# Substitutions in a helical minibinder against a DUF2911 protein

The starting design is a 73-residue minibinder that lays two helices against a DUF2911 domain-containing protein from an Omnitrophica bacterium.

Target sequence: MLELKGWKVWFPLTVMMAALVAMTATPSIAADDQGEAKLELAGKSIVVTYGRPSTEGKGYKSMKDGVPEGFMWRLGKNNATTLESDADLKFGDVTVEAGKYSLVGKKTKDGWDLLVHPNANRWGSPVPEEGYIATIPLKVSKPDEEAKLMTIELKEKDGKGMFALIWGDQELSTMFEVAE

Starting binder: QPSPEEEKDEKIFAFLVAMIAETVRESKDQSPEARREQMDQLIRRYAKFGPDPERLRAKVLQALQEDDDDDQQ

This is the structural model for those sequences.
């Protein structure tokens, strides 16, 4: 008994899918004043989010010679600058546990310290008066390129992470590693 | 003529005015009450650096008024 494999009809399924997806497109406004830095280090995710103030603002222009020691700088604009990490991070002898935090700068005599706070869900200013869980010295240097909009970078360098904040002609930086 | 100490104090004052005014400008979409409370909190914080709080307030309000006039052009 022979099974008749009848006719093979090749239907080229070249379906030009004219699927009209109703896109509720909000008008796209490029918000250049928002920034995000990401790094994967030792398989762990580190993310910094921040608002980006411009060097054209009056606040920047007055920072050249008016910042008093002890001044608490929000390190951005609008919402708080945040650090979120999947891992414990070690900045020299300072350990910051995995979690989400806000970041604040504190003016020292010759530079800045990076302060870490557990309240990440706040407007950037005023900054918290107390409750900081870590203080991390920042190295002051001159960046390779000046930044009109404040820029935070996370980079891998020799198996470690580097946090760098560049604004105008100043770079503030520290190294960190995943604590294991 | 101002002494070096008075010049430094005026630079600190100008910086603090600029920082408060810039912060309040960013909050223009918040309620007027929220903006006033933010301004008042910053003035209280920054008074510890020496300037008179009422002088800070007056200059911040002046700076904000000047920006409003510019925006209407």
């Amino acid at each position: 008994m022979l099974e008749l494999k009848g006719w093979k009809v090749w239907f080229p399924l070249t379906v030009m899918m004219a699927a009209l997806v109703a896109m509720t497109a909000t008008p796209s406004i490029a918000a250049d004043d928002q920034g995000e830095a990401k790094l994967e280090l030792a398989g762990k995710s580190i993310v910094v989010t921040y608002g980006r103030p411009s060097t054209e603002g009056k606040g920047y222009k007055s920072m050249k010679d008016g910042v008093p020691e002890g001044f608490m700088w929000r390190l951005g604009k609008n919402n708080a600058t945040t650090l979120e990490s999947d891992a414990d991070l070690k900045f020299g002898d300072v350990t910051v546990e995995a979690g989400k935090y806000s970041l604040v700068g504190k003016k020292t005599k010759d530079g800045w310290d990076l302060l870490v706070h557990p309240n990440a869900n706040r407007w950037g200013s005023p900054v918290p008066e107390e409750g900081y869980i870590a203080t991390i010295p920042l190295k002051v240097s001159k960046p390779d390129e000046e930044a009109k909009l404040m820029t935070i970078e996370l980079k891998e360098k020799d198996g470690k992470g580097m946090f760098a904040l560049i604004w105008g002609d100043q770079e503030l930086s520290t190294m960190f590693e995943v604590a294991e | 003529q101002p002494s070096p100490e008075e010049e430094k104090d005026e630079k600190i004052f100008a910086f603090l005015v600029a920082m408060i005014a810039e912060t309040v400008r960013e909050s223009k979409d918040q309620s007027p009450e929220a903006r006033r409370e933010q301004m008042d909190q910053l003035i209280r914080r920054y008074a510890k650096f020496g300037p008179d709080p009422e002088r800070l307030r007056a200059k911040v309000l002046q700076a904000l008024q000047e920006d409003d006039d510019d925006d209407q052009q």

Binder helix 1 runs along the target's Lys58 to Phe71 stretch, with Phe15 and Met19 making hydrophobic contacts and Glu26 pairing with target Arg74. Helix 2 meets the target loop from Ser125 to Glu129, and its Tyr46 and Phe49 also reach target Phe71.

All structures and effects of sequence changes here come from computational prediction, not from measurement. Each round is compared with the parent, the best design up to that point.

## Round 1: Glu22 to Tyr, Phe49 to Met

The predicted effect is strongly negative. On helix 1, Glu22 hydrogen-bonds to the backbone of target Gly59, whereas Tyr only rests against Lys58 and Gly59. On helix 2, Phe49 covers target Pro68, Gly70 and Phe71, but Met reaches only Pro68. The binder shifts, and its Lys11 loses a salt bridge to target Asp65. Either substitution could be responsible.

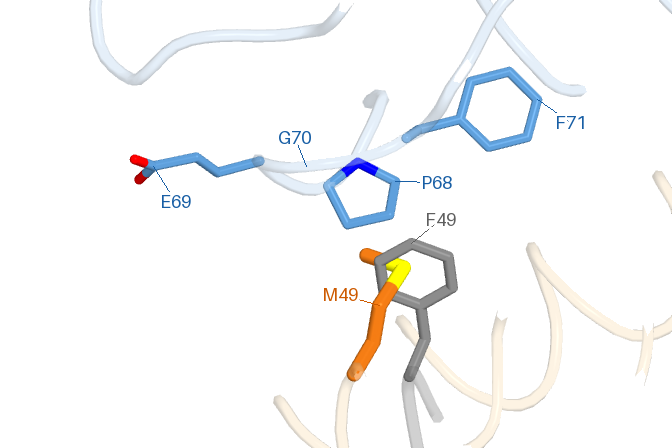
Phe49 to Met near target Pro68, Gly70 and Phe71, with the old side chain gray, the new one orange and target residues blue. Only one of the repeated predictions is pictured each time, with dashes for its possible hydrogen bonds; the text goes by what most predictions agree on, which may be fewer bonds.

## Round 2: Leu16 to Lys, Ala18 to Leu

Predicted binding is greatly reduced, and the binder cannot be placed reliably. In the parent, these helix 1 residues touch target Phe71 and Lys58, respectively. A charge beside the aromatic ring may be costly, or Leu may be too bulky at position 18.

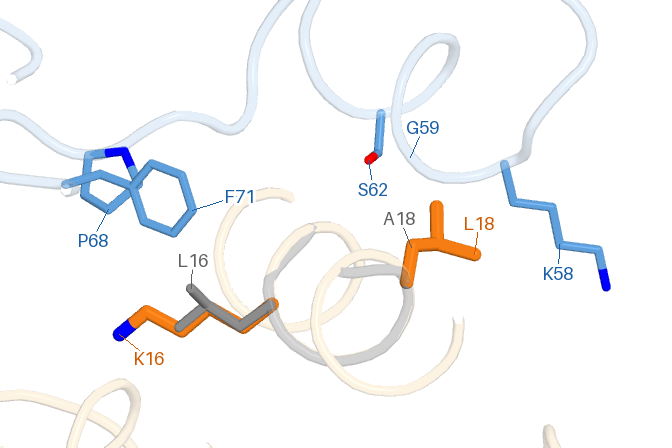
Leu16 to Lys and Ala18 to Leu, overlaid on the parent's pose near target Lys58, Ser62 and Phe71.

## Round 3: Phe15 to Ile, Ala18 to Val

Predicted binding is improved, and this variant becomes the parent. Ile15 keeps target Ser62, Gly66 and Val67 and adds Asp65, while giving up Met63, Pro68 and Phe71. Val18 extends Ala's contact with target Lys58 to Ser62. A slightly larger side chain may fill the space between the two helices better, though the substitutions share the credit. The gain comes even though binder Lys11 loses its salt bridge and Glu22 its hydrogen bond.

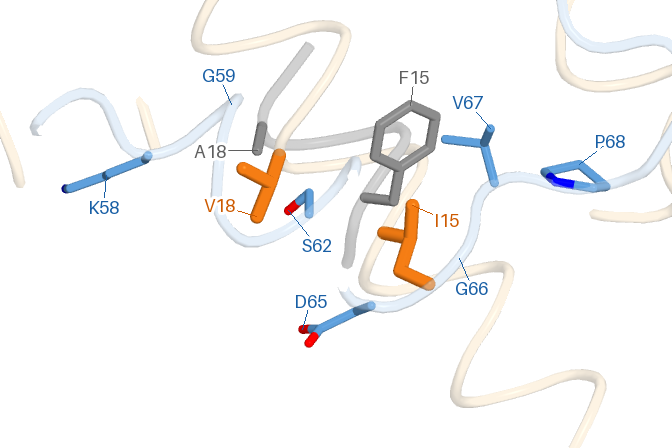
Phe15 to Ile and Ala18 to Val against target Lys58, Ser62, Asp65, Gly66 and Val67.

## Round 4: Val17 to Ala, Glu26 to Asp

This pair has a large negative predicted effect, which the contacts do not explain. Position 17 on helix 1 has no consistent contact with the target either way. Asp26 retains the salt bridge to target Arg74 and also touches Lys77. Lost support within the binder or strain from the shorter acid is possible.

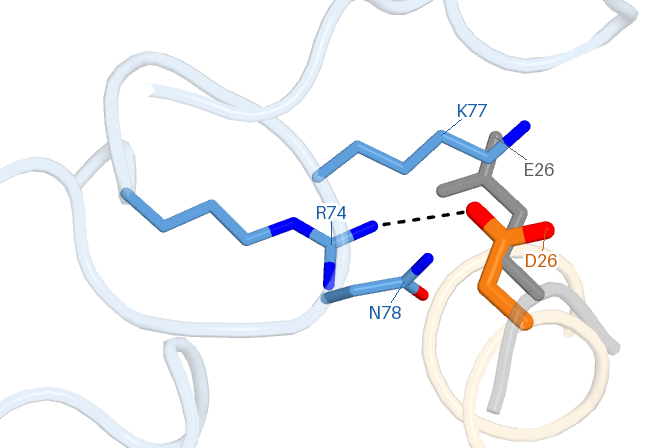
Glu26 to Asp beside target Arg74, Lys77 and Asn78.

## Round 5: Ile15 to Phe, Phe49 to Arg

Predicted binding is sharply reduced, with no dependable placement of the binder. Phe15 restores a residue that the starting design accommodates. Suspicion therefore falls more on Arg49, which replaces the ring covering target Pro68, Gly70 and Phe71 with a charged group poorly suited to that nonpolar surface.

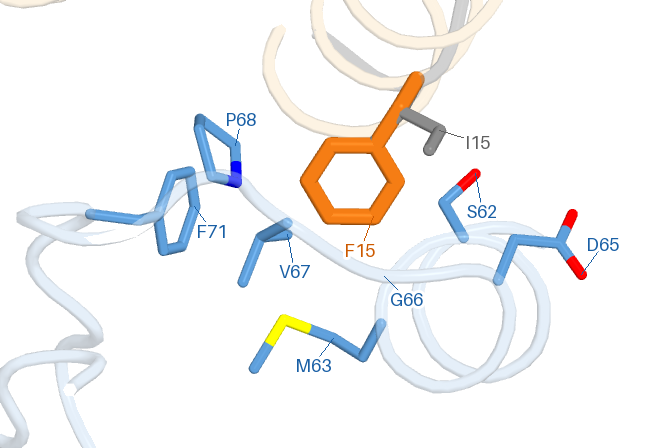
Ile15 to Phe, overlaid on the parent's pose near target Ser62, Val67, Pro68 and Phe71.

## Round 6: Ser27 to Leu, Gln38 to Leu

The predicted effect is negative. Ser27 on helix 1 hydrogen-bonds to target Trp123, and Gln38 on helix 2 to the backbone of target Ser125. The leucines stay in contact, but their side chains can make neither bond. Binder Gln41 and Leu42 also lose hold of target Pro126, suggesting a looser grip on the loop.

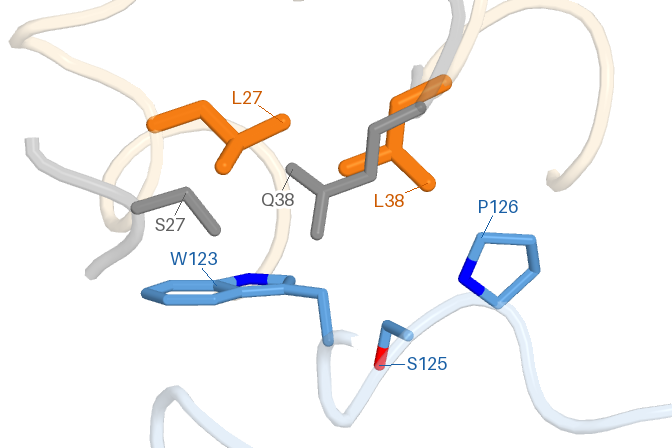
Ser27 to Leu and Gln38 to Leu around target Trp123, Ser125 and Pro126.

## Round 7: Arg25 to His, Gln41 to Thr

Here the predicted effect is positive, and both substitutions carry forward into a new parent. Arg25 on helix 1 sits near the like-charged target Lys58, whereas the mostly neutral His makes no lasting contact. Thr41 on helix 2 touches target Pro126, as Gln does. Relief of charge repulsion is a plausible reason, although Thr may contribute. Binder Arg45 loses its salt bridge to target Glu129 but stays in contact.

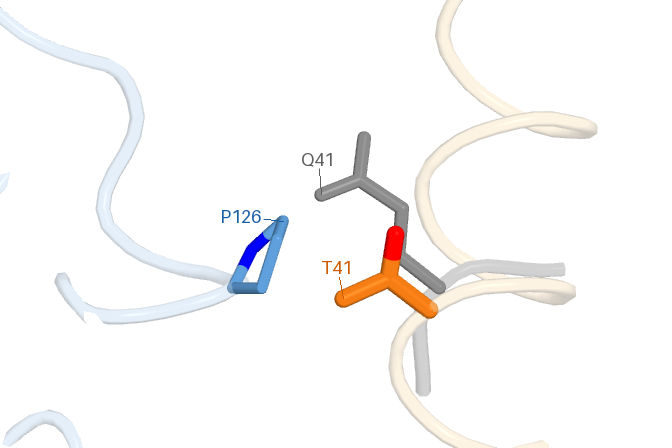
Gln41 to Thr beside target Pro126.

## Round 8: Thr23 to Gln, Gln38 to Leu

Predicted binding is essentially unchanged, so the parent stays. Thr23 on helix 1 only grazes target Arg74 and Ser125, while the longer Gln hydrogen-bonds to Ser125. Leu38 gives up its own bond to that residue and keeps only target Pro126. One polar contact may be compensating for the other.

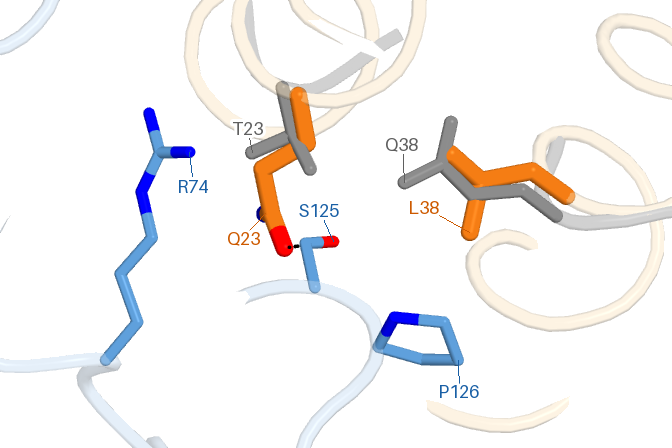
Thr23 to Gln and Gln38 to Leu near target Arg74, Ser125 and Pro126, with the parent overlaid on the new pose.

## Round 9: Gln30 to Glu, Arg45 to Gln

Predicted binding is reduced. Gln30, in the loop after helix 1, lies against target Trp123, which Glu scarcely reaches. Gln45 on helix 2 preserves Arg's hydrogen bond to the target Val127 backbone and its contact with Glu129. That glutamate switches its salt bridge from binder Lys48 to Arg44. Both substitutions make the binder more negative, which may be unfavorable near an acidic residue.

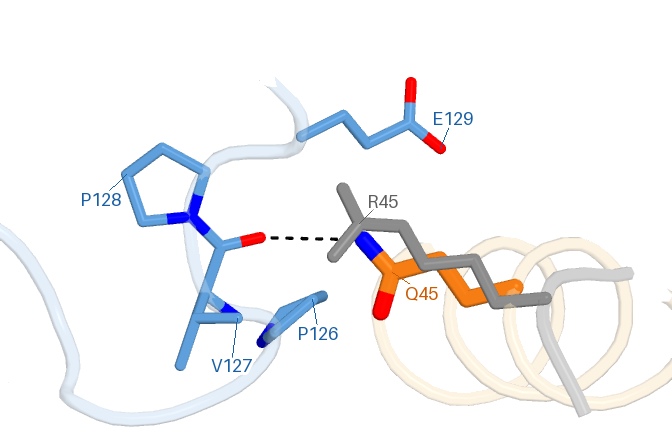
Arg45 to Gln along target Pro126 to Glu129.

## Round 10: Lys11 to His, Arg45 to Lys

The predicted effect is severely negative, leaving the binder's position uncertain. In the parent, Lys11 on helix 1 touches target Asp65, and Arg45 holds target Val127 and Glu129. His largely removes a favorable charge, while Lys45 keeps its charge but lacks Arg's broad hydrogen-bonding group. Either change could matter.

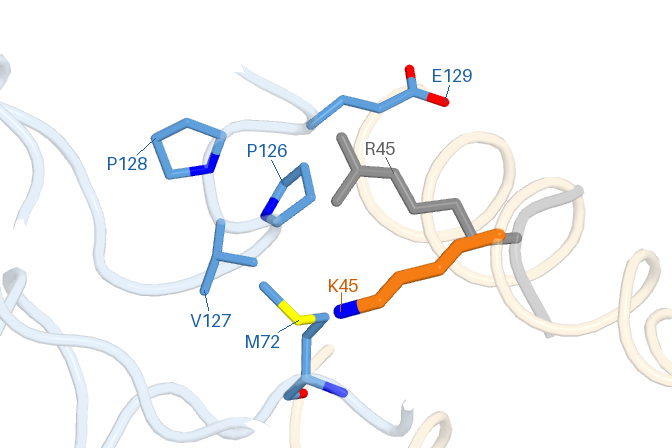
Arg45 to Lys, overlaid on the parent's pose near target Val127, Pro128 and Glu129.

## Round 11: Leu42 to Trp, Arg45 to Lys

Predicted binding is much reduced. The binder adopts another pose, in which neither helix 2 position consistently touches the target. Trp may be too large for Leu42's place against target Pro126. However, Lys45 appears in both this round and round 10, hinting that positive charge alone cannot replace Arg.

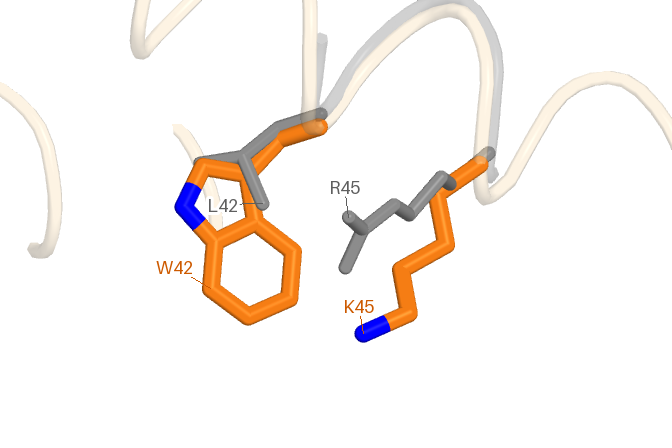
Leu42 to Trp and Arg45 to Lys, with the parent overlaid on the new pose and no target residue close enough to show.

## Round 12: Met19 to Leu, Phe49 to Leu

The pair has a negative predicted effect. Leu19 on helix 1 keeps Met's contacts with target Gly59, Ser62 and Phe71 and adds Met63. Leu49 retains target Pro68 and Phe71 but loses Gly70, and binder Leu16 slips off Pro68. A flat ring probably covers the exposed glycine better, though the shape of Leu19 could also contribute.

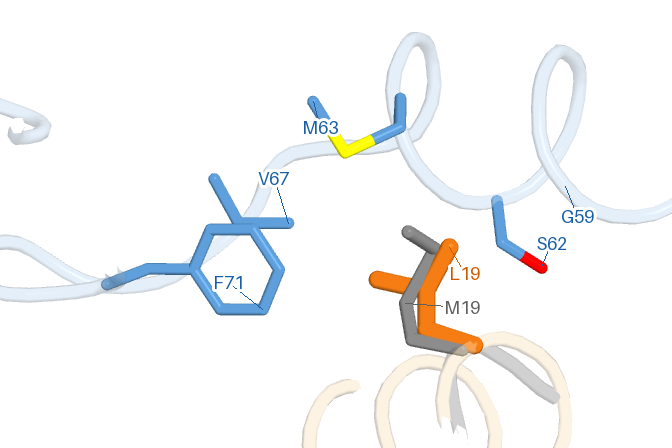
Met19 to Leu among target Gly59, Ser62, Met63 and Phe71.

## Round 13: Ile15 to Phe, Ser27 to Leu

The predicted effect is about neutral, and the parent is retained. Phe15 regains target Met63, Pro68 and Phe71 while leaving Asp65. Leu27 touches target Trp123 without Ser's hydrogen bond. The changes may offset each other, or both may be minor. Either way, Phe15 is tolerated here, which strengthens the case against Arg49 in round 5.

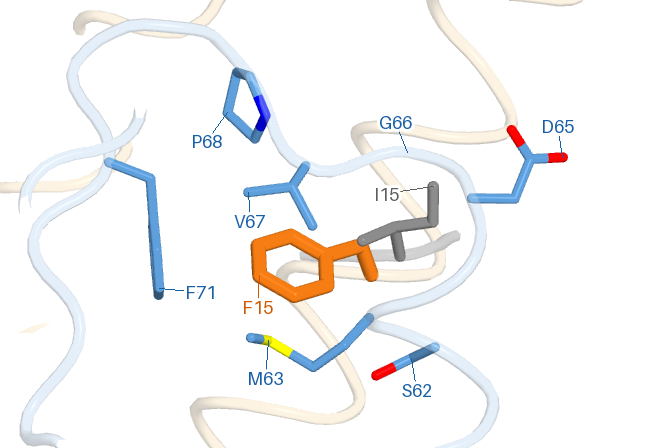
Ile15 to Phe against target Ser62, Met63, Val67, Pro68 and Phe71.

## Round 14: Gln30 to Glu, Gln65 to Lys

Predicted binding is reduced. Binder position 65, on helix 3, makes no regular target contact with either side chain. Glu30 loses target Trp123, and binder Gln38 no longer rests against target Ser125. Round 9 shows similar changes, suggesting that a neutral amide suits this spot better than an acid, although an indirect effect of Lys65 remains possible.

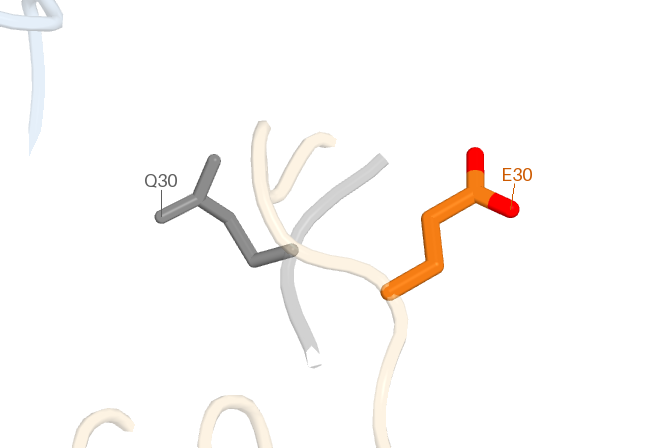
Gln30 to Glu, with the parent overlaid on the new pose and no target residue near enough to draw.

## Round 15: Ile12 to Val, Gln38 to Arg

These substitutions have a negative predicted effect. Position 12 on helix 1 only brushes target Pro68 before and after. Arg38 keeps Gln's contacts, including the bond to the target Ser125 backbone, and extends to Trp123. Binder Ser27 loses its hydrogen bond to that tryptophan, perhaps through crowding, but the contacts offer no firm explanation.

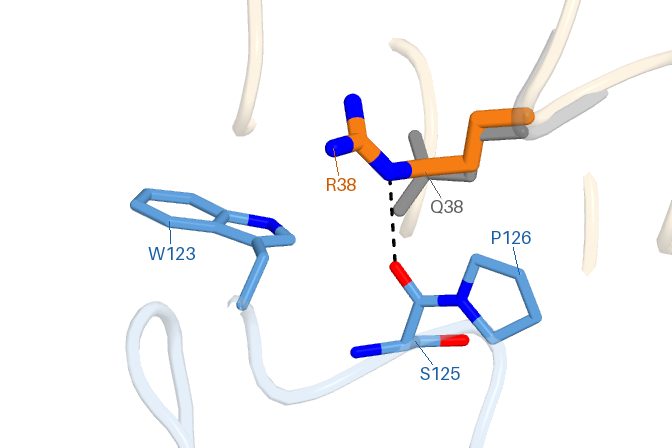
Gln38 to Arg beside target Trp123, Ser125 and Pro126.

## Round 16: Leu16 to Ile, Arg45 to Asn

Predicted binding is substantially reduced. Ile16 loses Leu's contacts with target Pro68 and Phe71, possibly because it branches closer to the backbone. The short Asn45 makes no bond to target Val127 and only skims Pro126 and Glu129. Both binder helices thus lose contacts at once.

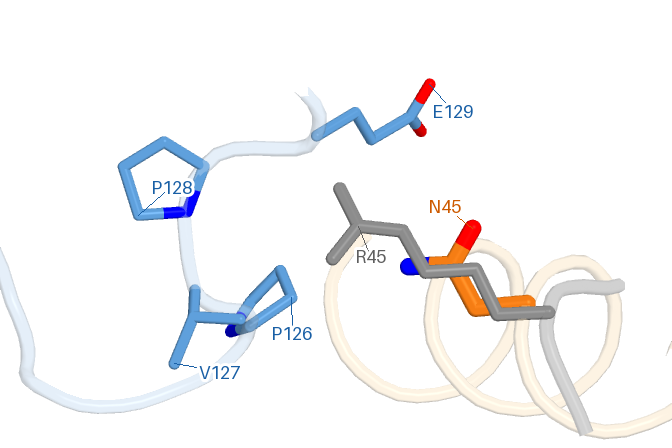
Arg45 to Asn near target Pro126, Val127 and Glu129.

## Round 17: Val18 to Ala, Tyr46 to Phe

The predicted effect is negative. Ala18 hardly reaches target Lys58 and Ser62, both of which Val contacts well. Phe46 on helix 2 still meets target Phe71. This fits the idea that Val18 fills useful space, though losing the Tyr hydroxyl may also cost something.

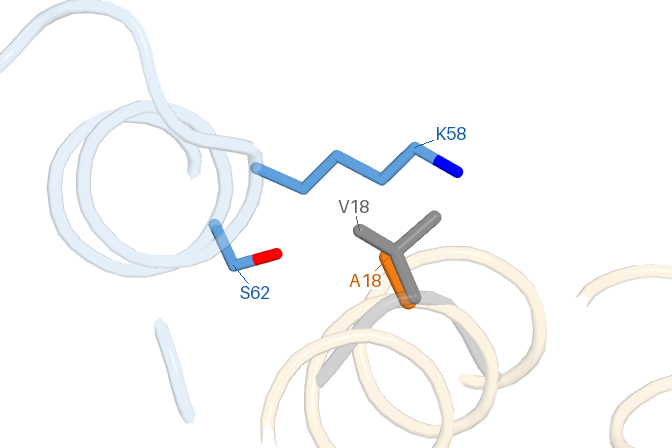
Val18 to Ala near target Lys58 and Ser62, with the parent overlaid on the new pose.

## What this target wants from a binder

The best design comes from round 7 and combines Phe15 to Ile, Ala18 to Val, Arg25 to His and Gln41 to Thr. Its interface is modelled with confidence, and its predicted binding is improved over the start.

Final binder: QPSPEEEKDEKIFAILVVMIAETVHESKDQSPEARREQMDTLIRRYAKFGPDPERLRAKVLQALQEDDDDDQQ

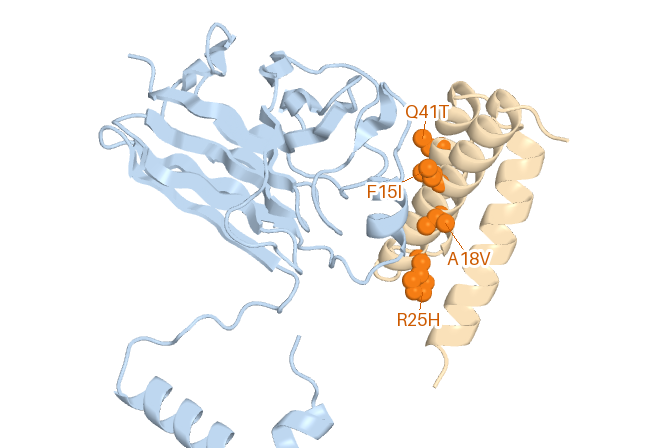
The final complex, with the target pale blue, the binder pale orange and substituted side chains as orange spheres.

Every round changes two residues, so individual preferences are inferences. The predictions favor hydrophobic coverage of the target's Lys58 to Phe71 stretch. That means Ile or Phe at binder position 15, Leu16, a modestly sized Val18, Met19, and aromatic rings at 46 and 49. Every variant that replaces Leu16 or Phe49 fares worse.

Along the target's Trp123 to Glu129 loop, the predictions favor Arg45 for its reach and backbone hydrogen bond, with Thr41 and Leu42 against target Pro126. They also favor neutral polar residues at binder positions 27, 30 and 38, although Leu at 27 or 38 is tolerated in some combinations. Binder Glu26 supplies the salt bridge to target Arg74.

The predictions argue against charges facing target Pro68 and Phe71, Arg at binder position 25 beside target Lys58, an acid at 30, extra bulk at 42, and shorter replacements for Arg45, even positively charged ones.